# Side-chain changes in a minibinder against YxaF

An isoleucine on a helix of YxaF, an HTH-type transcriptional regulator from Bacillales, lay at the centre of the site examined here. A second isoleucine sat one turn away, and lysine, arginine and glutamate side chains ringed the pair. The binder was a helical miniprotein of 64 residues. All structures and binding effects below were computed, and none should be taken as an experimental result.

Target sequence: MNSKNDSRDNILAAATRLFHLQGYHATGLNQILKESGAPKGSLYYHFPNGKEQLAIEAVHRMAEFVEADILKSLNKEVSAVTGIQNHILKMVDCFNEVDTLEGIPIGIVAAETSLISEPLRLACQAAFEKWEETYRICLIKEGFELEHATKLSMLINSMIEGAITRCLTNKNGQPLQVVAEYLPTLLKK

Starting binder: SDELFAFFIEVMLAEFKFKKEKGKKVTDEEEEEFKKMFKHFVDDDEDKKRIDKLVEKAFKKARA

Predicted starting complex, target first:
Amino acid sequence: MNSKNDSRDNILAAATRLFHLQGYHATGLNQILKESGAPKGSLYYHFPNGKEQLAIEAVHRMAEFVEADILKSLNKEVSAVTGIQNHILKMVDCFNEVDTLEGIPIGIVAAETSLISEPLRLACQAAFEKWEETYRICLIKEGFELEHATKLSMLINSMIEGAITRCLTNKNGQPLQVVAEYLPTLLKK
Amino acid sequence: SDELFAFFIEVMLAEFKFKKEKGKKVTDEEEEEFKKMFKHFVDDDEDKKRIDKLVEKAFKKARA
Repeated sequence: MNSKNDSRDNILAAATRLFHLQGYHATGLNQILKESGAPKGSLYYHFPNGKEQLAIEAVHRMAEFVEADILKSLNKEVSAVTGIQNHILKMVDCFNEVDTLEGIPIGIVAAETSLISEPLRLACQAAFEKWEETYRICLIKEGFELEHATKLSMLINSMIEGAITRCLTNKNGQPLQVVAEYLPTLLKK
Repeated sequence: SDELFAFFIEVMLAEFKFKKEKGKKVTDEEEEEFKKMFKHFVDDDEDKKRIDKLVEKAFKKARA
């Protein structure tokens, strides 16, 4: 059993959750270490460039989680619209279950850091573009015109990120539920 | 994986069907956009080369 790999993954998972829940500036390295349960020296060992390195890697980790969930919802027996709805409804479940907020997109970090950290801006931009490409390819497969699918994919991501902010203030998934409900109306060819 | 590349083919076939139904032809700009789009889903250079060849072959056939 390789405890160094477990420690790195635990630190990154804790950072991902904390950055998502309370943002970049409000999250301290000592808090991440304590939350992770990792040995005191291991954070510095695994992440020598500190909080910014952790945040960049946390953004990449979250981007991969969200992409995997979207792709899992891309069942060939399910329409693109329904697949995207299912992805959103899984996020609704996360907000209705306090302990499962980890899978929620990076909007808080992006909003907080994009004017002050070029590396974090670029990491968040890449994450948004990856998710938007996943939406776009699904829409094109369903017969949406390429330029229209591009605009709709940006709209989908924008609505989700805005709805997440509302879910945080509502302390429930209702705003995301509304987005999912209206997707069929908004996603017209 | 082979499943992913089969999916890429399905996506291009959907675009070609859309173009045919609208009486429009595929363009060089669309060909490059599809290469860029598909490359977001792979990491290694061999898959990126495979994407280039896949897209080029499909668009050549669509133009014929």

The binder's first two helices met the target around I137 and I140. Each mutant was built from and compared with the best design so far, called the reference. Changes always refer to binder residues.

## 1. F41M

F41M was predicted to bind worse than the starting design. In helix 2, F41 had lain against target E133, T134 and I137, whereas the methionine mutant could not be placed reliably. A flexible chain probably covered this surface less well than a flat ring. F41 was retained.

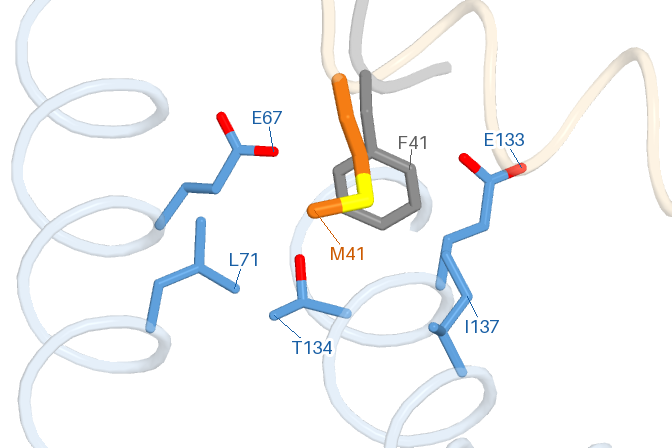
F41M near target E133, T134 and I137, with the old side chain in gray, the new one in orange and target residues in blue. Throughout, dashed lines are the polar contacts of just the one model drawn; only those that persist from model to model count as bonds in the text.

## 2. F7Y

With F7Y, predicted affinity rose. Both rings at this helix 1 position rested on target I137 and K141, so the contacts did not explain the gain. Tyrosine preserves the aromatic face and adds a hydroxyl, which may suit the border between a hydrophobic patch and solvent. This mutant became the reference.

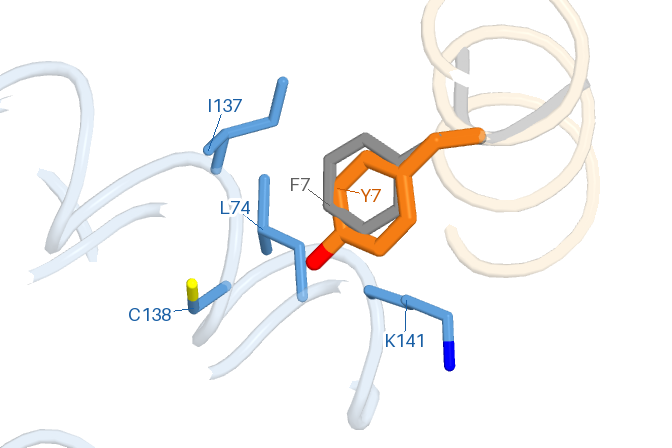
F7Y beside target L74, I137, C138 and K141.

## 3. F18V

F18V gave a better predicted binder and was carried forward. Further along helix 1, the phenylalanine had touched target E145; valine met both E145 and G143 in the same loop. Binder K22 and K24 now formed salt bridges with E145, and binder E15 made a hydrogen bond to the backbone of target L146. The smaller side chain may have let the helix settle closer to the loop.

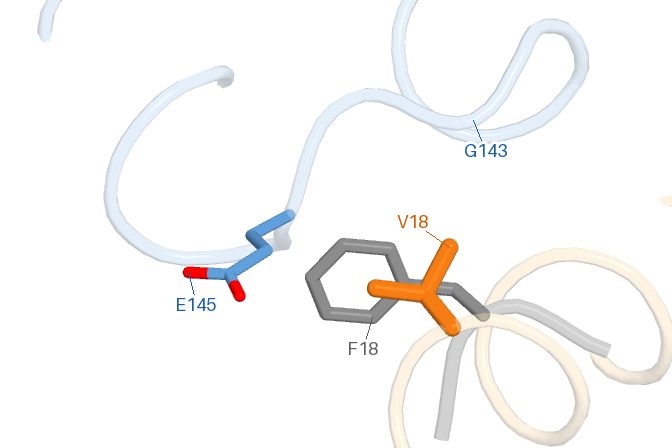
F18V beside target G143 and E145.

## 4. A14E+E15K+F41I

Predicted affinity fell sharply with A14E+E15K+F41I, which yielded no dependable binding pose. In the reference, A14 had fitted against target K141, E15 had hydrogen-bonded to the L146 backbone, and F41 had covered I137 and its neighbours. Crowding, charge reversal or loss of the ring could each have contributed, and all were discarded.

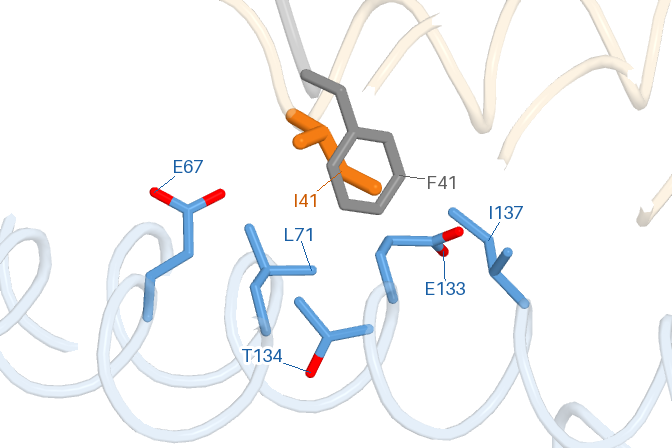
F41I with target E67, L71, E133, T134 and I137.

## 5. H40K

The H40K mutant was predicted to bind much worse and was set aside. Histidine and lysine at this helix 2 position both lay against target E133. Although the charges were complementary, the lysine formed no salt bridge in this model. The contacts left the size of the loss unexplained.

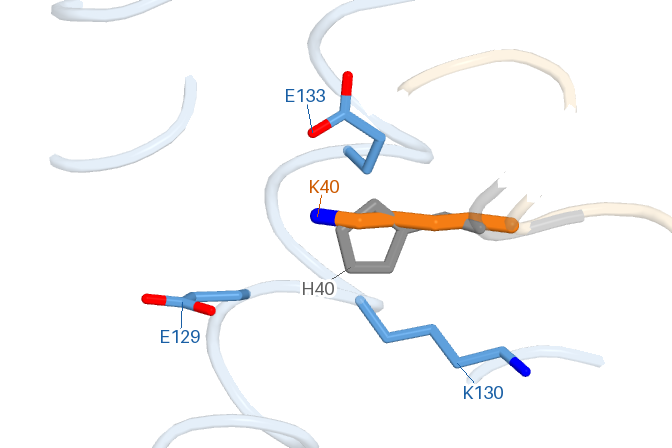
H40K near target E129, K130 and E133.

## 6. V18Y

V18Y made a poorer predicted binder, so valine stayed. Tyrosine touched target E145 but not G143, and the interactions gained with valine disappeared: the E15 hydrogen bond and the K22 and K24 salt bridges. Its resemblance to the original phenylalanine suggested that a large ring here held the binder away from the loop.

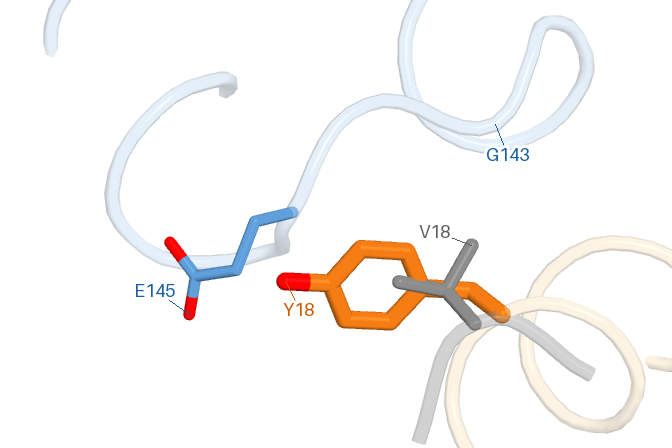
V18Y beside target G143 and E145.

## 7. Y7R

Y7R lowered predicted affinity greatly and was dropped. Y7 had rested on target I137 and K141, but the arginine mutant's position was uncertain. Losing the ring and bringing a positive charge near K141 were both plausible causes.

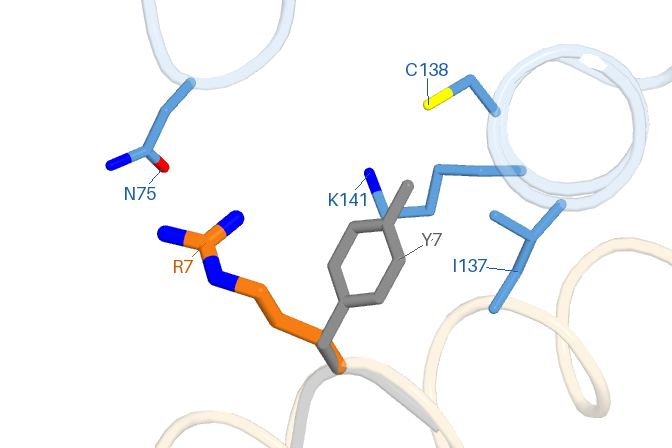
Y7R, overlaid on the reference pose, with target N75, I137, C138 and K141.

## 8. E33W

After E33W, the binder was predicted to bind far worse. E33, in helix 2, had formed a salt bridge with target R136 and touched L146, despite lying near the like charge of E133. Tryptophan only leaned on R136. Binder E15 and F34 also lost interactions with L146, and V18 with E145, suggesting that the bulky ring disturbed the fit beyond removing a charge pair. Glutamate was kept.

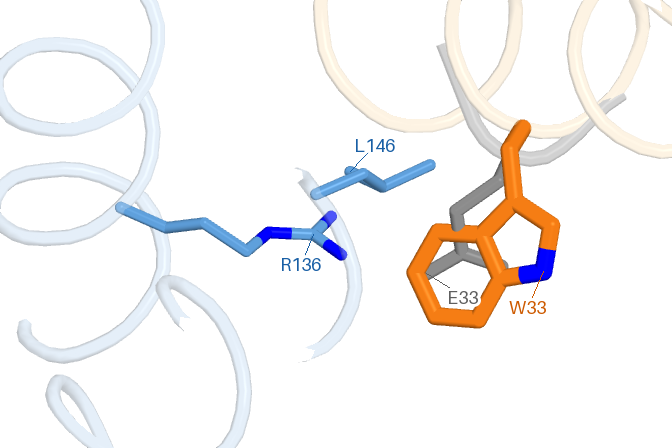
E33W with target R136 and L146.

## 9. K22L

Predicted affinity fell with K22L, which was not adopted. K22, in helix 1, had formed a salt bridge with target E145, which leucine scarcely reached. Binder E30 also came close to E145, so an attraction appeared to have been exchanged for a repulsion.

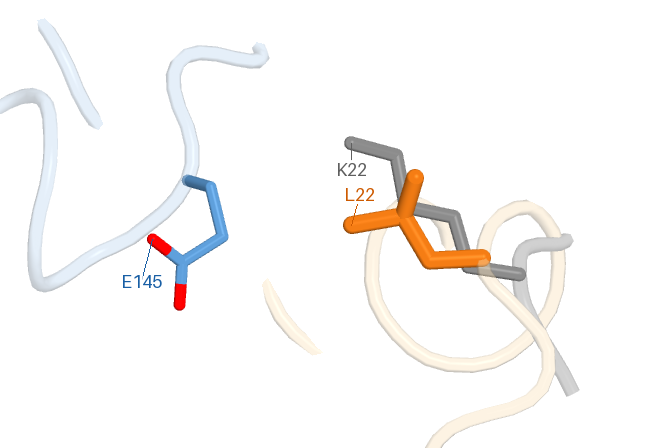
K22L beside target E145.

## 10. Y7Q+M37Q+F41Y

Y7Q+M37Q+F41Y was a much poorer predicted binder, without a trustworthy pose, and was rejected. All three original residues had touched target I137, with M37 also spanning E133, R136 and I140. Making this layer more polar probably undermined its burial, although the individual effects could not be separated.

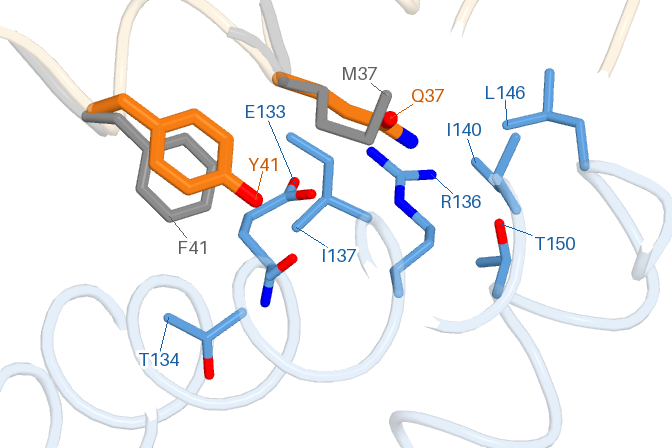
F41Y and M37Q, overlaid on the reference pose, near target E133, T134, R136, I137 and I140.

## 11. K22F

K22F was predicted to bind far worse, and no clear arrangement of the complex emerged. Like leucine, phenylalanine could not replace the salt bridge to target E145. Its rigid bulk may have added a further penalty. K22 remained.

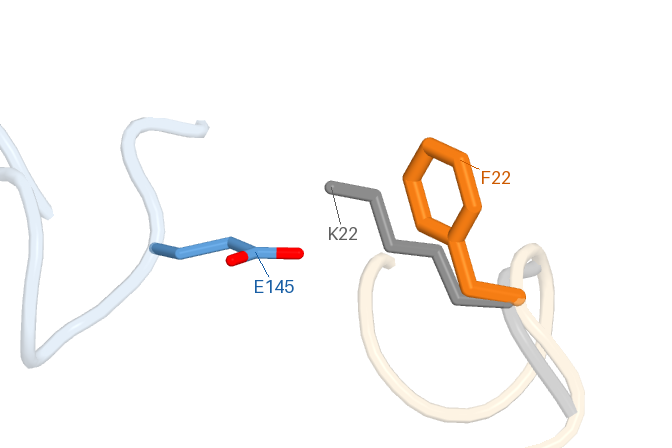
K22F, overlaid on the reference pose, beside target E145.

## 12. F38N

With F38N, predicted affinity dropped steeply. F38, in helix 2, had pressed against target I137, while the mutant lacked a credible pose. Small, polar asparagine would shield an isoleucine poorly and might also destabilise the binder's helix. The reference was unchanged.

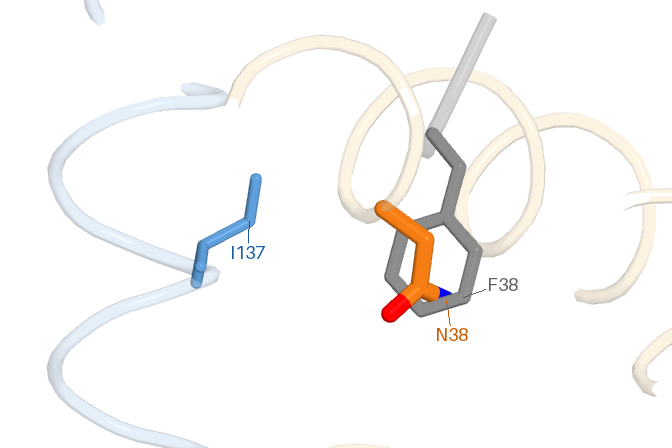
F38N beside target I137.

## 13. E10K

E10K produced a far poorer predicted binder whose placement was unresolved. E10, in helix 1, had lain along target K141 and formed a salt bridge with it. Reversing the charge presumably set one lysine against another, and the change was discarded.

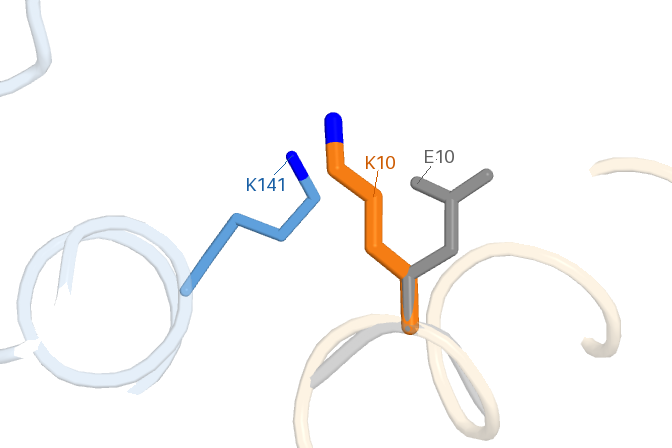
E10K, overlaid on the reference pose, beside target K141.

## 14. M37I

The M37I mutant was predicted to bind much worse. Methionine had reached from helix 2 across target E133, R136, I137 and I140, but isoleucine touched only R136, and binder E30 lost contact with L146. Hydrophobicity alone seemed insufficient: a shorter, branched chain apparently could not reach the target's isoleucines. M37 was kept.

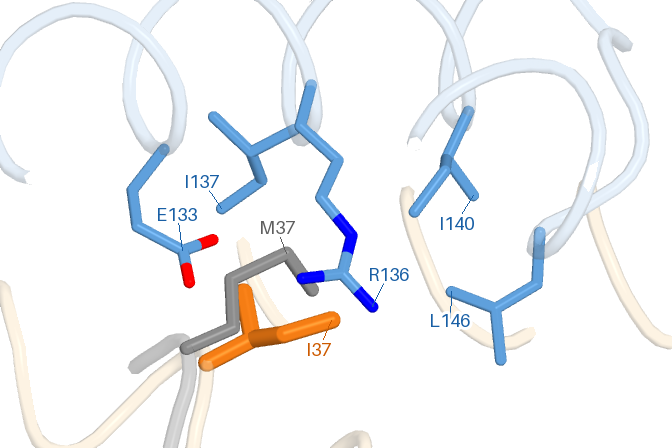
M37I with target E133, R136, I137, I140 and L146.

## 15. Y7L

Y7L caused a large fall in predicted affinity, leaving the pose in doubt and Y7 in the reference. Leucine is uncharged, so repulsion could not account for every loss at this position. A broad aromatic face against target I137 and K141 was the likelier requirement.

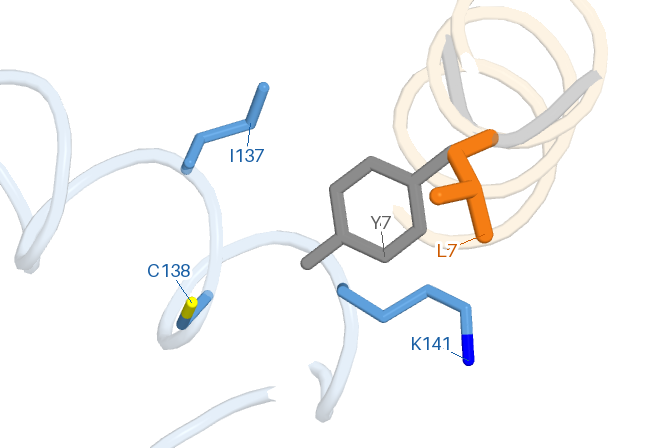
Y7L, overlaid on the reference pose, with target I137, C138 and K141.

## 16. E30L+F34I+H40Q

E30L+F34I+H40Q was predicted to bind far worse and could not be positioned with confidence. These helix 2 changes affected the contacts of E30 with target L146, F34 with I140 and L146, and H40 with E133. Losing the F34 ring may have opened a gap, but no mutant tested that alone. None was retained.

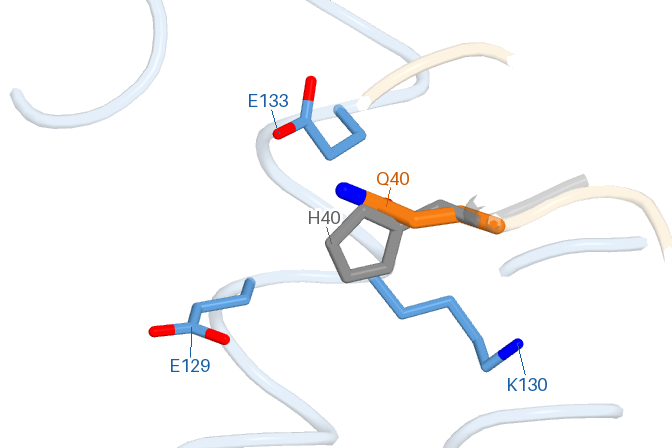
H40Q, overlaid on the reference pose, near target E129, K130 and E133.

## 17. E15F+H40K+K57E

Predicted affinity rose with E15F+H40K+K57E, and this mutant became the reference. F15 gave up the glutamate's backbone hydrogen bond but laid a hydrophobic ring against target L146. K40 now formed a salt bridge with target E133, while position 57, in helix 3, made no lasting target contact before or after. The gain came despite lost interactions of binder V18 and K24 with E145, and of E30 with L146.

H40K alone had been strongly unfavorable, so its effect appeared to depend on the accompanying changes. Their separate contributions remained unknown.

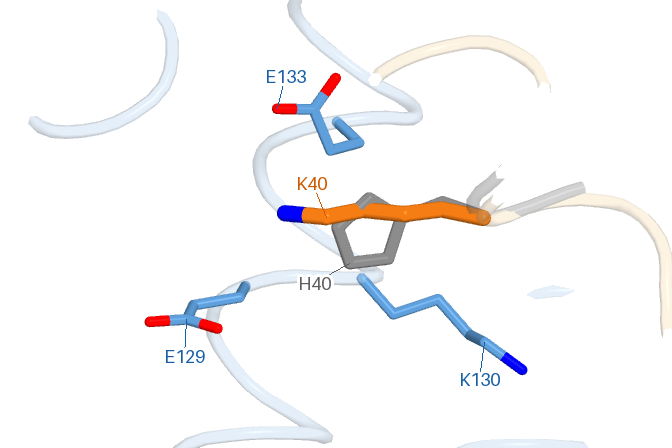
H40K near target E129, K130 and E133.

## 18. I9E+M12L+E21R

I9E+M12L+E21R left predicted affinity about the same. None of these helix 1 positions touched the target persistently with either side chain, which was consistent with the neutral result. The reference was retained.

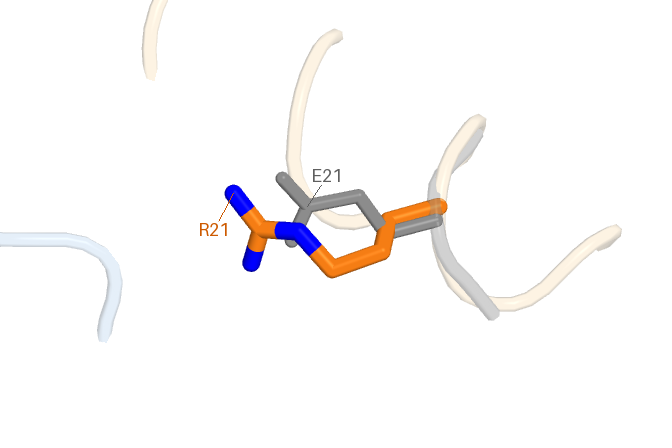
E21R, with no target residue close enough to be drawn.

## The final design and the preferences of the site

The best design was mutant 17, carrying F7Y+E15F+F18V+H40K+K57E. It was predicted to bind far better than the starting design, with a confidently modelled interface.

Final binder: SDELFAYFIEVMLAFFKVKKEKGKKVTDEEEEEFKKMFKKFVDDDEDKKRIDKLVEEAFKKARA

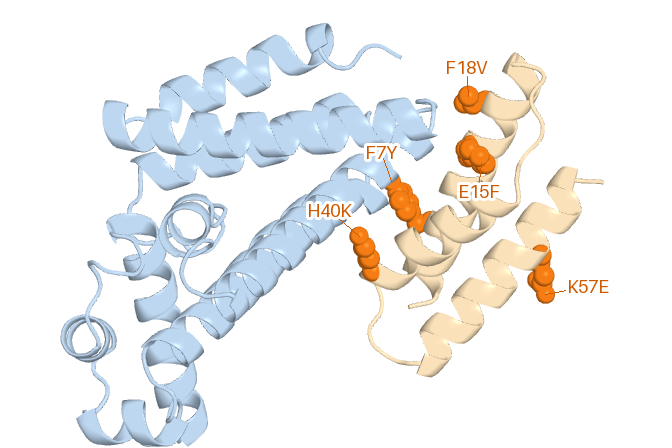
The final complex, with the target in pale blue, the binder in pale orange and side chains differing from the start as orange spheres.

The predictions favored a hydrophobic cover over target I137 and I140, supplied by binder Y7, F8, V11, F34, M37, F38 and F41. Single changes supported aromatic rings at positions 7, 38 and 41, with tyrosine preferred at 7, and the long, unbranched methionine at 37. Beside the target's loop, small V18 was favored over a ring. F15 suited L146, although it was tested only in combination.

Around this core, the predictions favored complementary charges: binder E10 for target K141, E33 for R136 and K22 for E145. K40 paired with E133 only in the combined mutant. The changes to avoid were replacing the core rings with aliphatic or polar chains, branching at position 37, bulk at position 18, and reversing or removing the charges at positions 10, 22 and 33.